The target was a four helix bundle protein from a Bacteroidota bacterium.

Target sequence: MAKIENEFVKVFKKRTKKFAIETLKLCDELPYNQNSTRIISNQLGRSASSVAANYRAACVSRSDREFVSKVSISIEEGDESCFWLEVLDEGDFYADKGKIKSLLDEADQITRVISRSRQTMWKKLNLKP

Starting binder sequence: DESEEEKEREEREFILALEFVEFLMEELEKSGGSASSKETLKELREKYKEIKKMFEEFLKRNQ

Predicted structure:
């Protein structure tokens, strides 16, 4: 049975997975013969993938505390994804600035949604004995 | 026990959905002005009201 709230959760999960996929595609375009772009490719690919994977794990959490733990990881990885995308942009390591900005905006938006959700759950947990 | 876990999960889904829909509305308000954006915003506001009403009913049932 499809509930409206569940539909929006599914949409957001798909959005995080799409972010991971598009970021990995960008990472595959980075030169492998440069130490700088090899480091960025490895770190960004890992962090973007971790955003989606940990959010998915949070959605199947068995408790509010487990949920908060998992989304906290997603938030940290989302912030790290923003950092590496900024490094790509400011260091001029990747020519397609529009793609960087698109992914950076998406990473920021995803992280902000997850952060708001954690904050609401955190307030709930702190109000319980 | 499993019933309590299911209630907690349902509550989390309401919270997640409301936060996401509210975020989408806020983003459209910042960039809005087109007829397409205004129609989408109207649909999101209707969905937000629906989810919020369902959440309030859920909370009443599970005091």
């Amino acid at each position: 049975m499809a509930k409206i709230e569940n539909e929006f959760v599914k949409v957001f999960k798909k959005r995080t997975k799409k972010f991971a996929i598009e970021t990995l595609k960008l990472c595959d375009e980075l030169p492998y013969n440069q130490n700088s772009t090899r480091i960025i490719s490895n770190q960004l690919g890992r962090s973007a993938s971790s955003v989606a994977a940990n959010y998915r794990a949070a959605c199947v959490s068995r408790s509010d505390r487990e949920f908060v733990s998992k989304v906290s990881i997603s938030i940290e990885e989302g912030d790290e994804s923003c950092f590496w995308l900024e490094v790509l942009d400011e260091g001029d390591f990747y020519a397609d600035k529009g793609k960087i900005k698109s992914l950076l905006d998406e990473a920021d938006q995803i992280t902000r949604v997850i952060s708001r959700s954690r904050q609401t759950m955190w307030k709930k947990l702190n109000l319980k004995p | 026990d499993e019933s309590e876990e299911e209630k907690e999960r349902e509550e989390r889904e309401f919270i997640l959905a409301l936060e996401f829909v509210e975020f989408l509305m806020e983003e459209l308000e910042k960039s809005g002005g087109s007829a397409s954006s205004k129609e989408t915003l109207k649909e999101l506001r209707e969905k937000y009201k629906e989810i919020k009403k369902m959440f309030e009913e859920f909370l009443k049932r599970n005091q």

All structures and outcomes described here were computed, and none was confirmed by experiment.

With R12F+F20A installed, the binder was predicted to be far inferior to its parent, the starting design. On the binder's first helix, Arg12 had formed a salt bridge with target Asp64 and hydrogen-bonded to the Ser61 backbone, while Phe20 had rested against target Phe8, Val11, Phe12 and Val113. The candidate could not be placed reliably, perhaps because it lost both a polar anchor and a hydrophobic one.

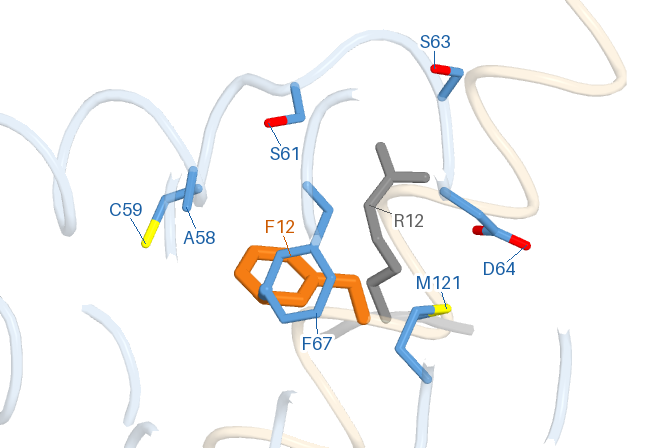
R12F near target Ser61, Asp64 and Phe67, with the old side chain gray, the new one orange and target residues blue. Throughout, dashed lines are the polar contacts of just the one model drawn; the discussion ignores those that don't recur across predictions.

For F14H+E50A, the predicted outcome was a large loss of affinity. Binder Phe14 had lain against target Glu5, and Glu50, on the second helix, had grazed target Ile4. Neither replacement held a steady contact, and binder Glu13 lost its hold on target Asn6 and Val9, suggesting that this edge had loosened.

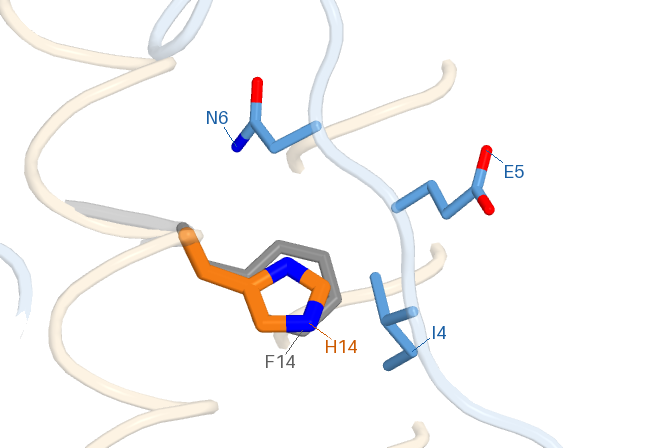
F14H beside target Ile4, Glu5 and Asn6.

Given R12K+E13S, the model expected greatly diminished binding and found no dependable arrangement. Lysine kept the charge of binder Arg12 but lacked its broad, hydrogen-bonding guanidinium group. Serine was probably too short to reach target Asn6 and Val9 as Glu13 had.

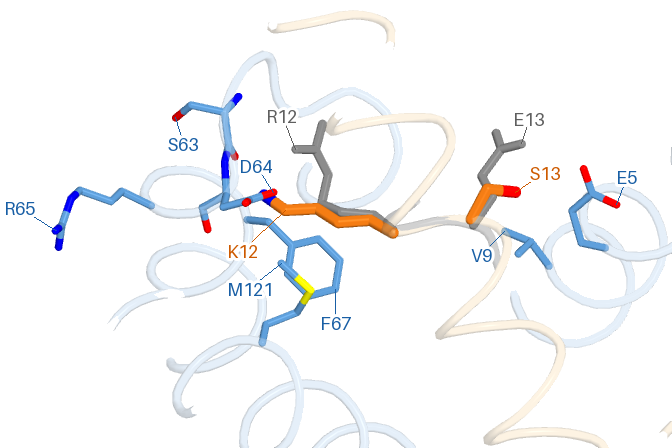
R12K+E13S laid onto the parent's pose, near target Glu5, Val9 and Asp64.

L16Q+F20W made a far inferior binder in the prediction, with no settled position on the target. Binder Leu16 had touched target Val9 and Phe67. Glutamine brought a polar group to that oily surface, while tryptophan may have crowded the site of binder Phe20.

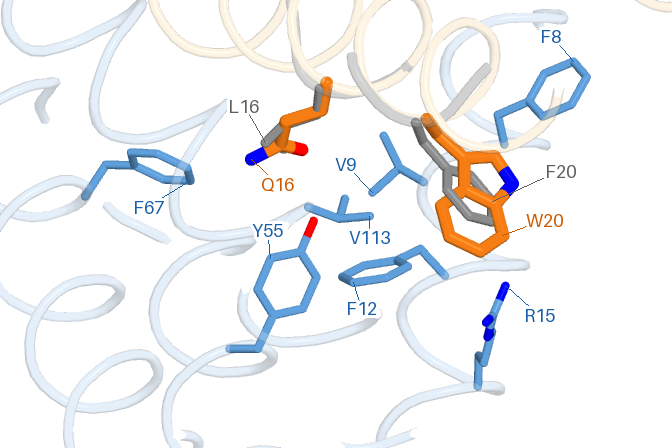
L16Q+F20W laid onto the parent's pose, near target Phe8, Val9, Phe12 and Phe67.

The predicted result of F23W+E50Q was a steep fall in affinity. Binder Phe23 had contacted target Gln109, Arg112, Val113 and Arg116. Tryptophan reached target Arg15 but left the other two arginines, and binder Glu27 lost its salt bridge to Arg112. Gln50 did settle against target Ile4, but the larger ring may have disturbed more than this repaid.

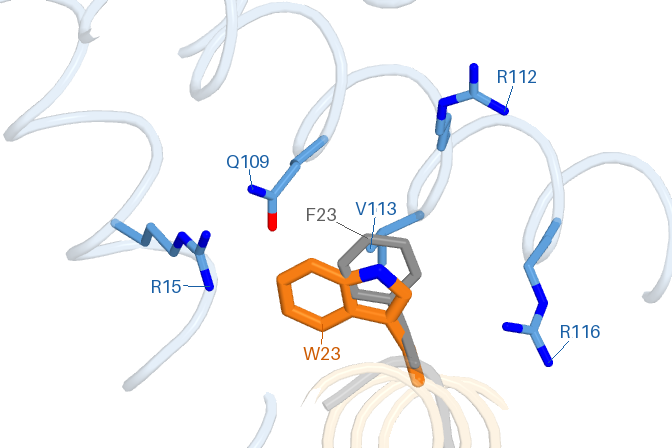
F23W among target Arg15, Gln109, Arg112, Val113 and Arg116.

Given E6Q+E13Q, binding was expected to improve, and this candidate became the parent. Binder position 6 made no steady contact before or after. Glu13 had sat close to the like charge of target Glu5, whereas neutral Gln13 lay against Glu5 and Val9 and hydrogen-bonded to the Asn6 backbone. Relief of repulsion was a plausible cause, although the mutations were not tested separately.

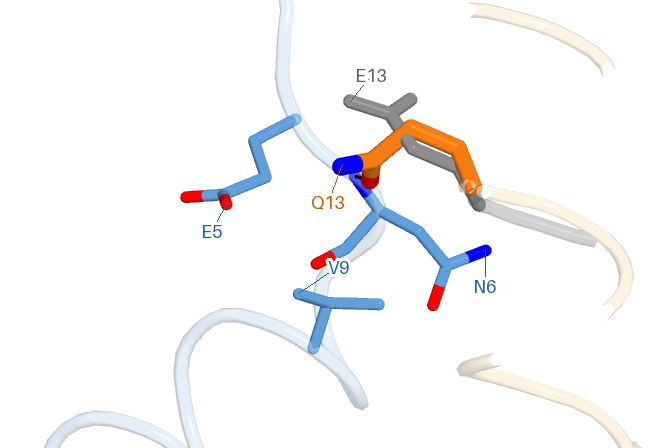
E13Q beside target Glu5, Asn6 and Val9.

With V21P+E26P installed, the binder was predicted to be much poorer and could not be docked with confidence. Binder Val21 had touched target Phe8, and Glu26 had paired with target Arg116. Proline lacks a backbone amide hydrogen, so two of them probably disrupted the main binding helix.

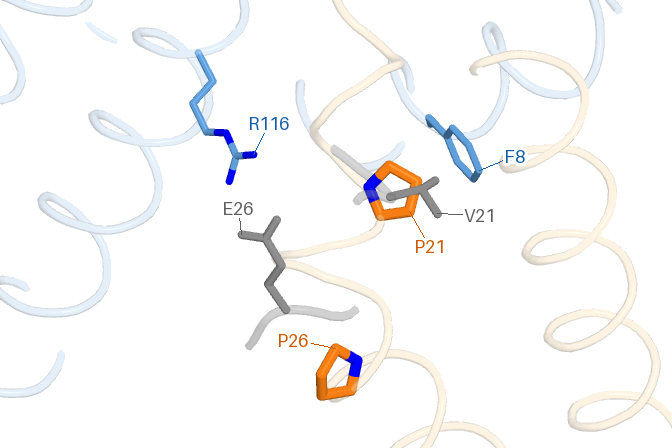
V21P+E26P near target Phe8 and Arg116.

For Q6M+E8S, the prediction was essentially no change in affinity, and the parent was kept. Binder position 6 still lacked a steady partner. Ser8 hydrogen-bonded to target Asp64 and removed the repulsion Glu8 had faced there, but gave up a salt bridge to target Lys128. These effects may have cancelled.

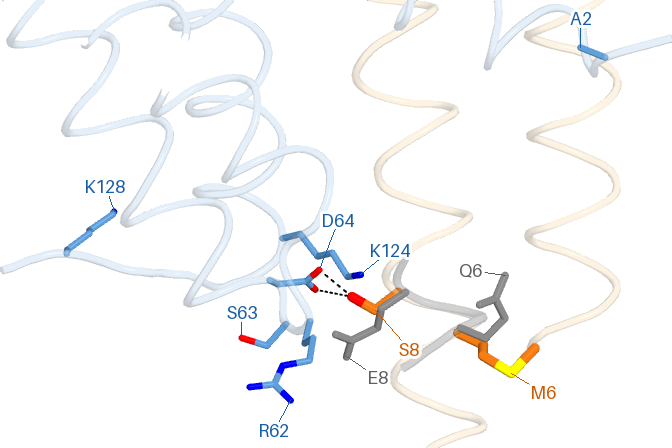
Q6M+E8S with target Ala2, Asp64 and Lys128.

Given E10I+V21D, the model expected sharply diminished binding and produced no trustworthy complex. Binder Glu10 had held no steady contact in this parent. Suspicion therefore fell on Asp21, which put a charge and a poor helix former where valine had met target Phe8.

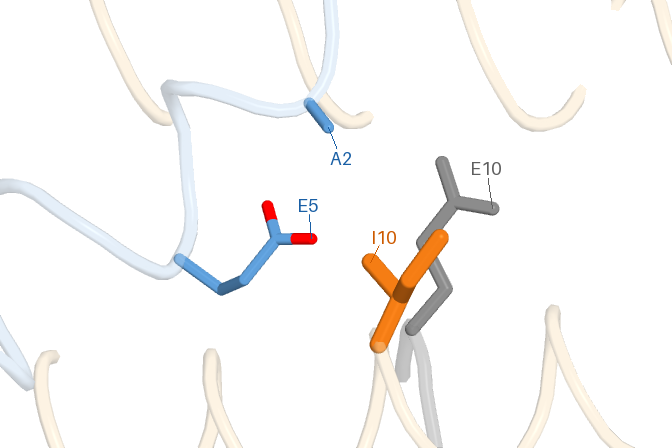
E10I near target Ala2 and Glu5.

E8L+E19A gave a superior binder in the prediction and was carried forward. Binder Leu8 only brushed the target's Arg62 to Asp64 stretch, but it removed a like charge beside Asp64. Ala19 surrendered the salt bridge to target Arg116 and hydrogen bond to Thr120, instead nestling against Arg116 and Ser117. Binder Ile15 and Leu16 gained contacts with target Ser117 and Tyr55, respectively, so closer seating may have outweighed the lost polar bonds.

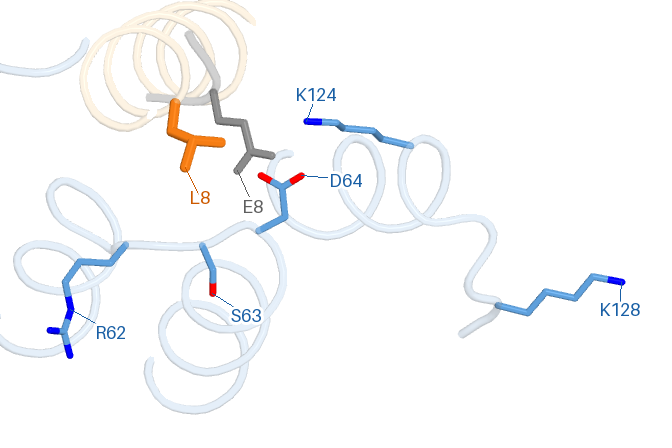
E8L beside target Arg62, Ser63 and Asp64.

For Q13Y+F14K, the predicted outcome was a large loss of affinity. Binder Tyr13 kept glutamine's contacts with target Asn6 and Val9 and added Cys59, while Lys14 added a salt bridge to target Glu5, which phenylalanine had merely touched. A distant salt bridge from binder Glu27 to target Arg112 disappeared, but the contacts did not readily explain so large a decline.

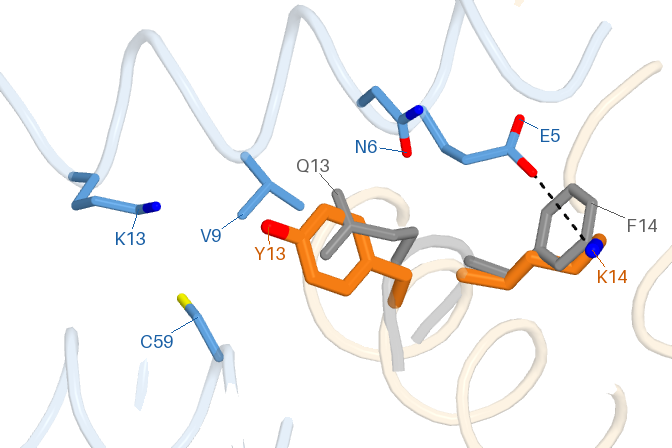
Q13Y+F14K near target Glu5, Asn6, Val9 and Cys59.

Given V21A+F23A, binding was expected to be diminished. Binder Ala21 still reached target Phe8, but Ala23 scarcely met the target, where phenylalanine had covered Gln109 and Val113. The bridge from binder Glu27 to target Arg112 also vanished. Alanine was probably too small at position 23.

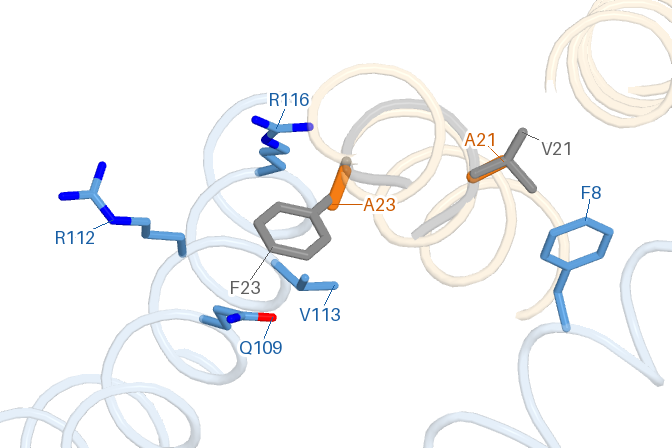
V21A+F23A with target Phe8, Gln109 and Val113.

With L16K+E22L installed, the binder was predicted to be far inferior, and its placement was uncertain. Lysine brought a charge to the site where binder Leu16 had met target Val9, Tyr55, Cys59 and Phe67. Leu22 could not replace the salt bridge from Glu22 to target Arg116. Either change could have been costly.

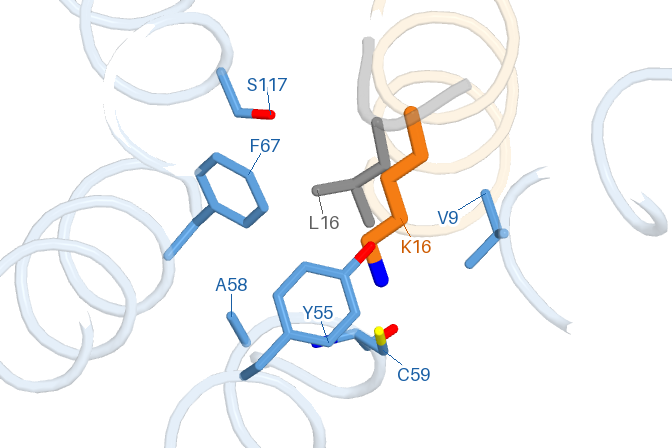
L16K laid onto the parent's pose, among target Val9, Tyr55, Cys59 and Phe67.

The predicted result of F20E+F23V was a severe drop in affinity. Binder Glu20 retained contact with target Phe8 and Phe12 but lost Val11 and Val113, leaving a carboxylate on a hydrophobic patch. Val23 kept target Val113 and exchanged Gln109 for Arg112. The cost of stripping water from Glu20 seemed the likelier problem.

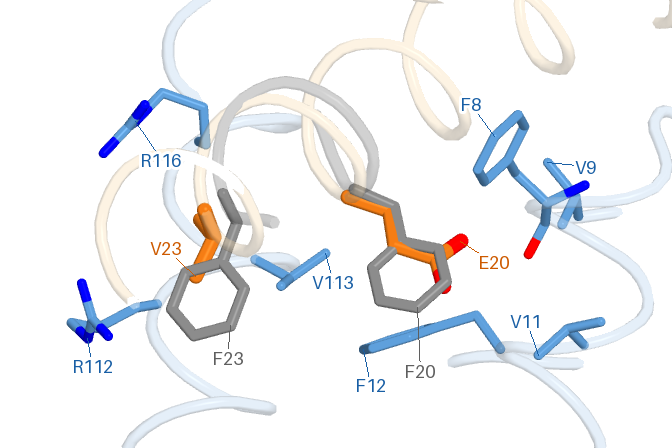
F20E+F23V near target Phe8, Phe12, Arg112 and Val113.

Given A17K+F23H, the model expected greatly diminished binding. Binder Ala17 had fitted against target Glu5, whereas lysine only skimmed Asn6, Phe8 and Val9. His23 kept the ring's contacts and added a hydrogen bond to target Gln109. Binder Phe14 and Ile51 lost contact with target Glu5 and Ile4, respectively, suggesting that the long lysine had pushed this region apart.

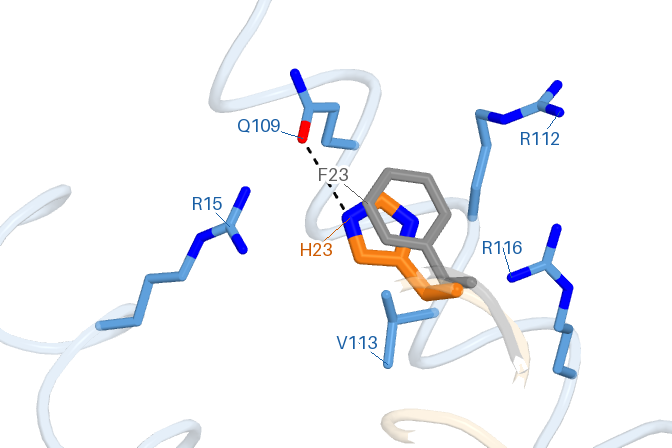
F23H near target Gln109, Arg112 and Val113.

R12F+F20M yielded an inferior binder in the prediction. Binder Phe12 lay against target Ser61, Asp64, Phe67 and Met121 but could not make arginine's hydrogen bonds to Ser61 and Ser63. Met20 preserved the contacts of Phe20 except target Val113. The setback was milder than with R12F+F20A, perhaps because methionine filled more space, although the parents also differed.

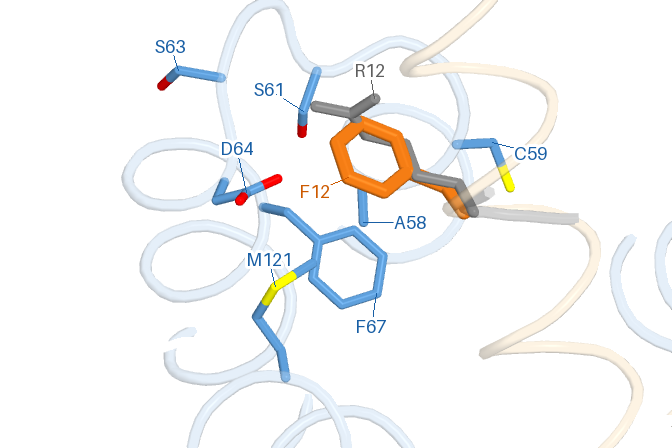
R12F among target Ser61, Asp64, Phe67 and Met121.

For L16V+F23V, the predicted outcome was a gain of affinity, and the candidate replaced the parent. Binder Val16 kept target Val9 and Phe67 while releasing Tyr55 and Cys59. Val23 retained target Gln109 and Val113 and added Arg112, and binder Ala17 now reached target Phe8. Smaller hydrophobic side chains may have let the helix sit more snugly. The presence of F23V here also pointed to F20E as the earlier liability.

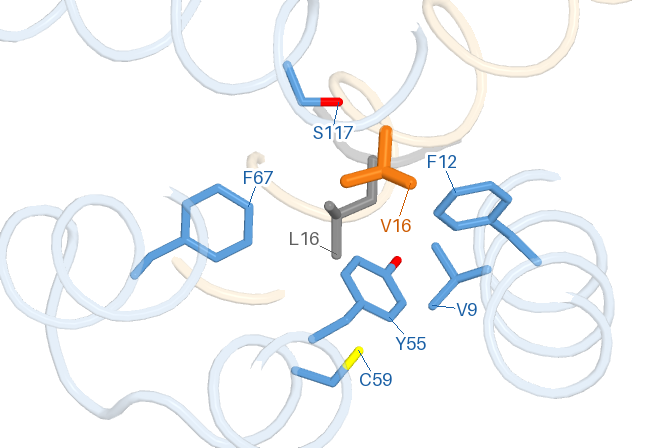
L16V near target Val9, Tyr55, Cys59 and Phe67.

This last candidate was the best overall. It carried E6Q+E8L+E13Q+L16V+E19A+F23V, had a confidently modelled interface, and was predicted to bind far better than the starting design.

Final binder sequence: DESEEQKLREERQFIVALAFVEVLMEELEKSGGSASSKETLKELREKYKEIKKMFEEFLKRNQ

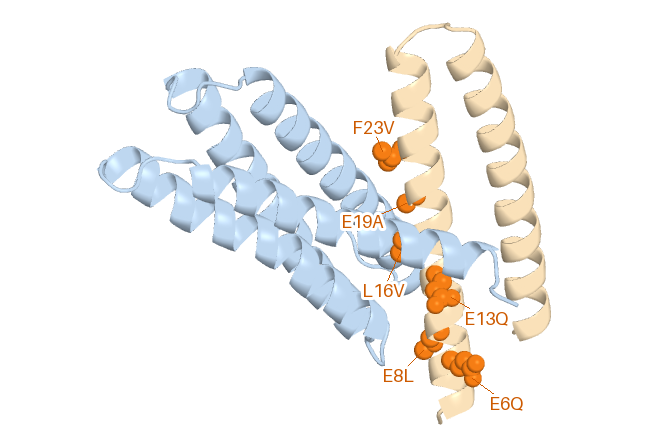
The final complex, with the target pale blue, the binder pale orange and side chains that differ from the start as orange spheres.

The predictions favored an unbroken first helix with a hydrophobic center. Binder Phe20 covered target Phe8, Val11, Phe12 and Val113, flanked by Ile15, Val16, Val21 and Val23 and by small alanines at 17 and 19. The second helix added Lys47, Ile51 and Met54 around target Ile4 and Phe8.

At the edges, the favored binder kept Arg12 for the target's Ser61 backbone and Asp64, Phe14 against target Glu5, and glutamates at 22, 26 and 27 for target Arg112 and Arg116. Neutral residues at binder positions 8 and 13 appeared to suit the acidic target residues Asp64 and Glu5.

The predictions disfavored candidates with prolines in the binding helix, polar or charged residues at binder positions 16, 17, 20 and 21, or any tested replacement of Arg12, Phe14 or Phe20. At position 23, only valine appeared in an improved candidate, unlike alanine, histidine or tryptophan. Because mutations always came in pairs, each of these preferences remained an inference.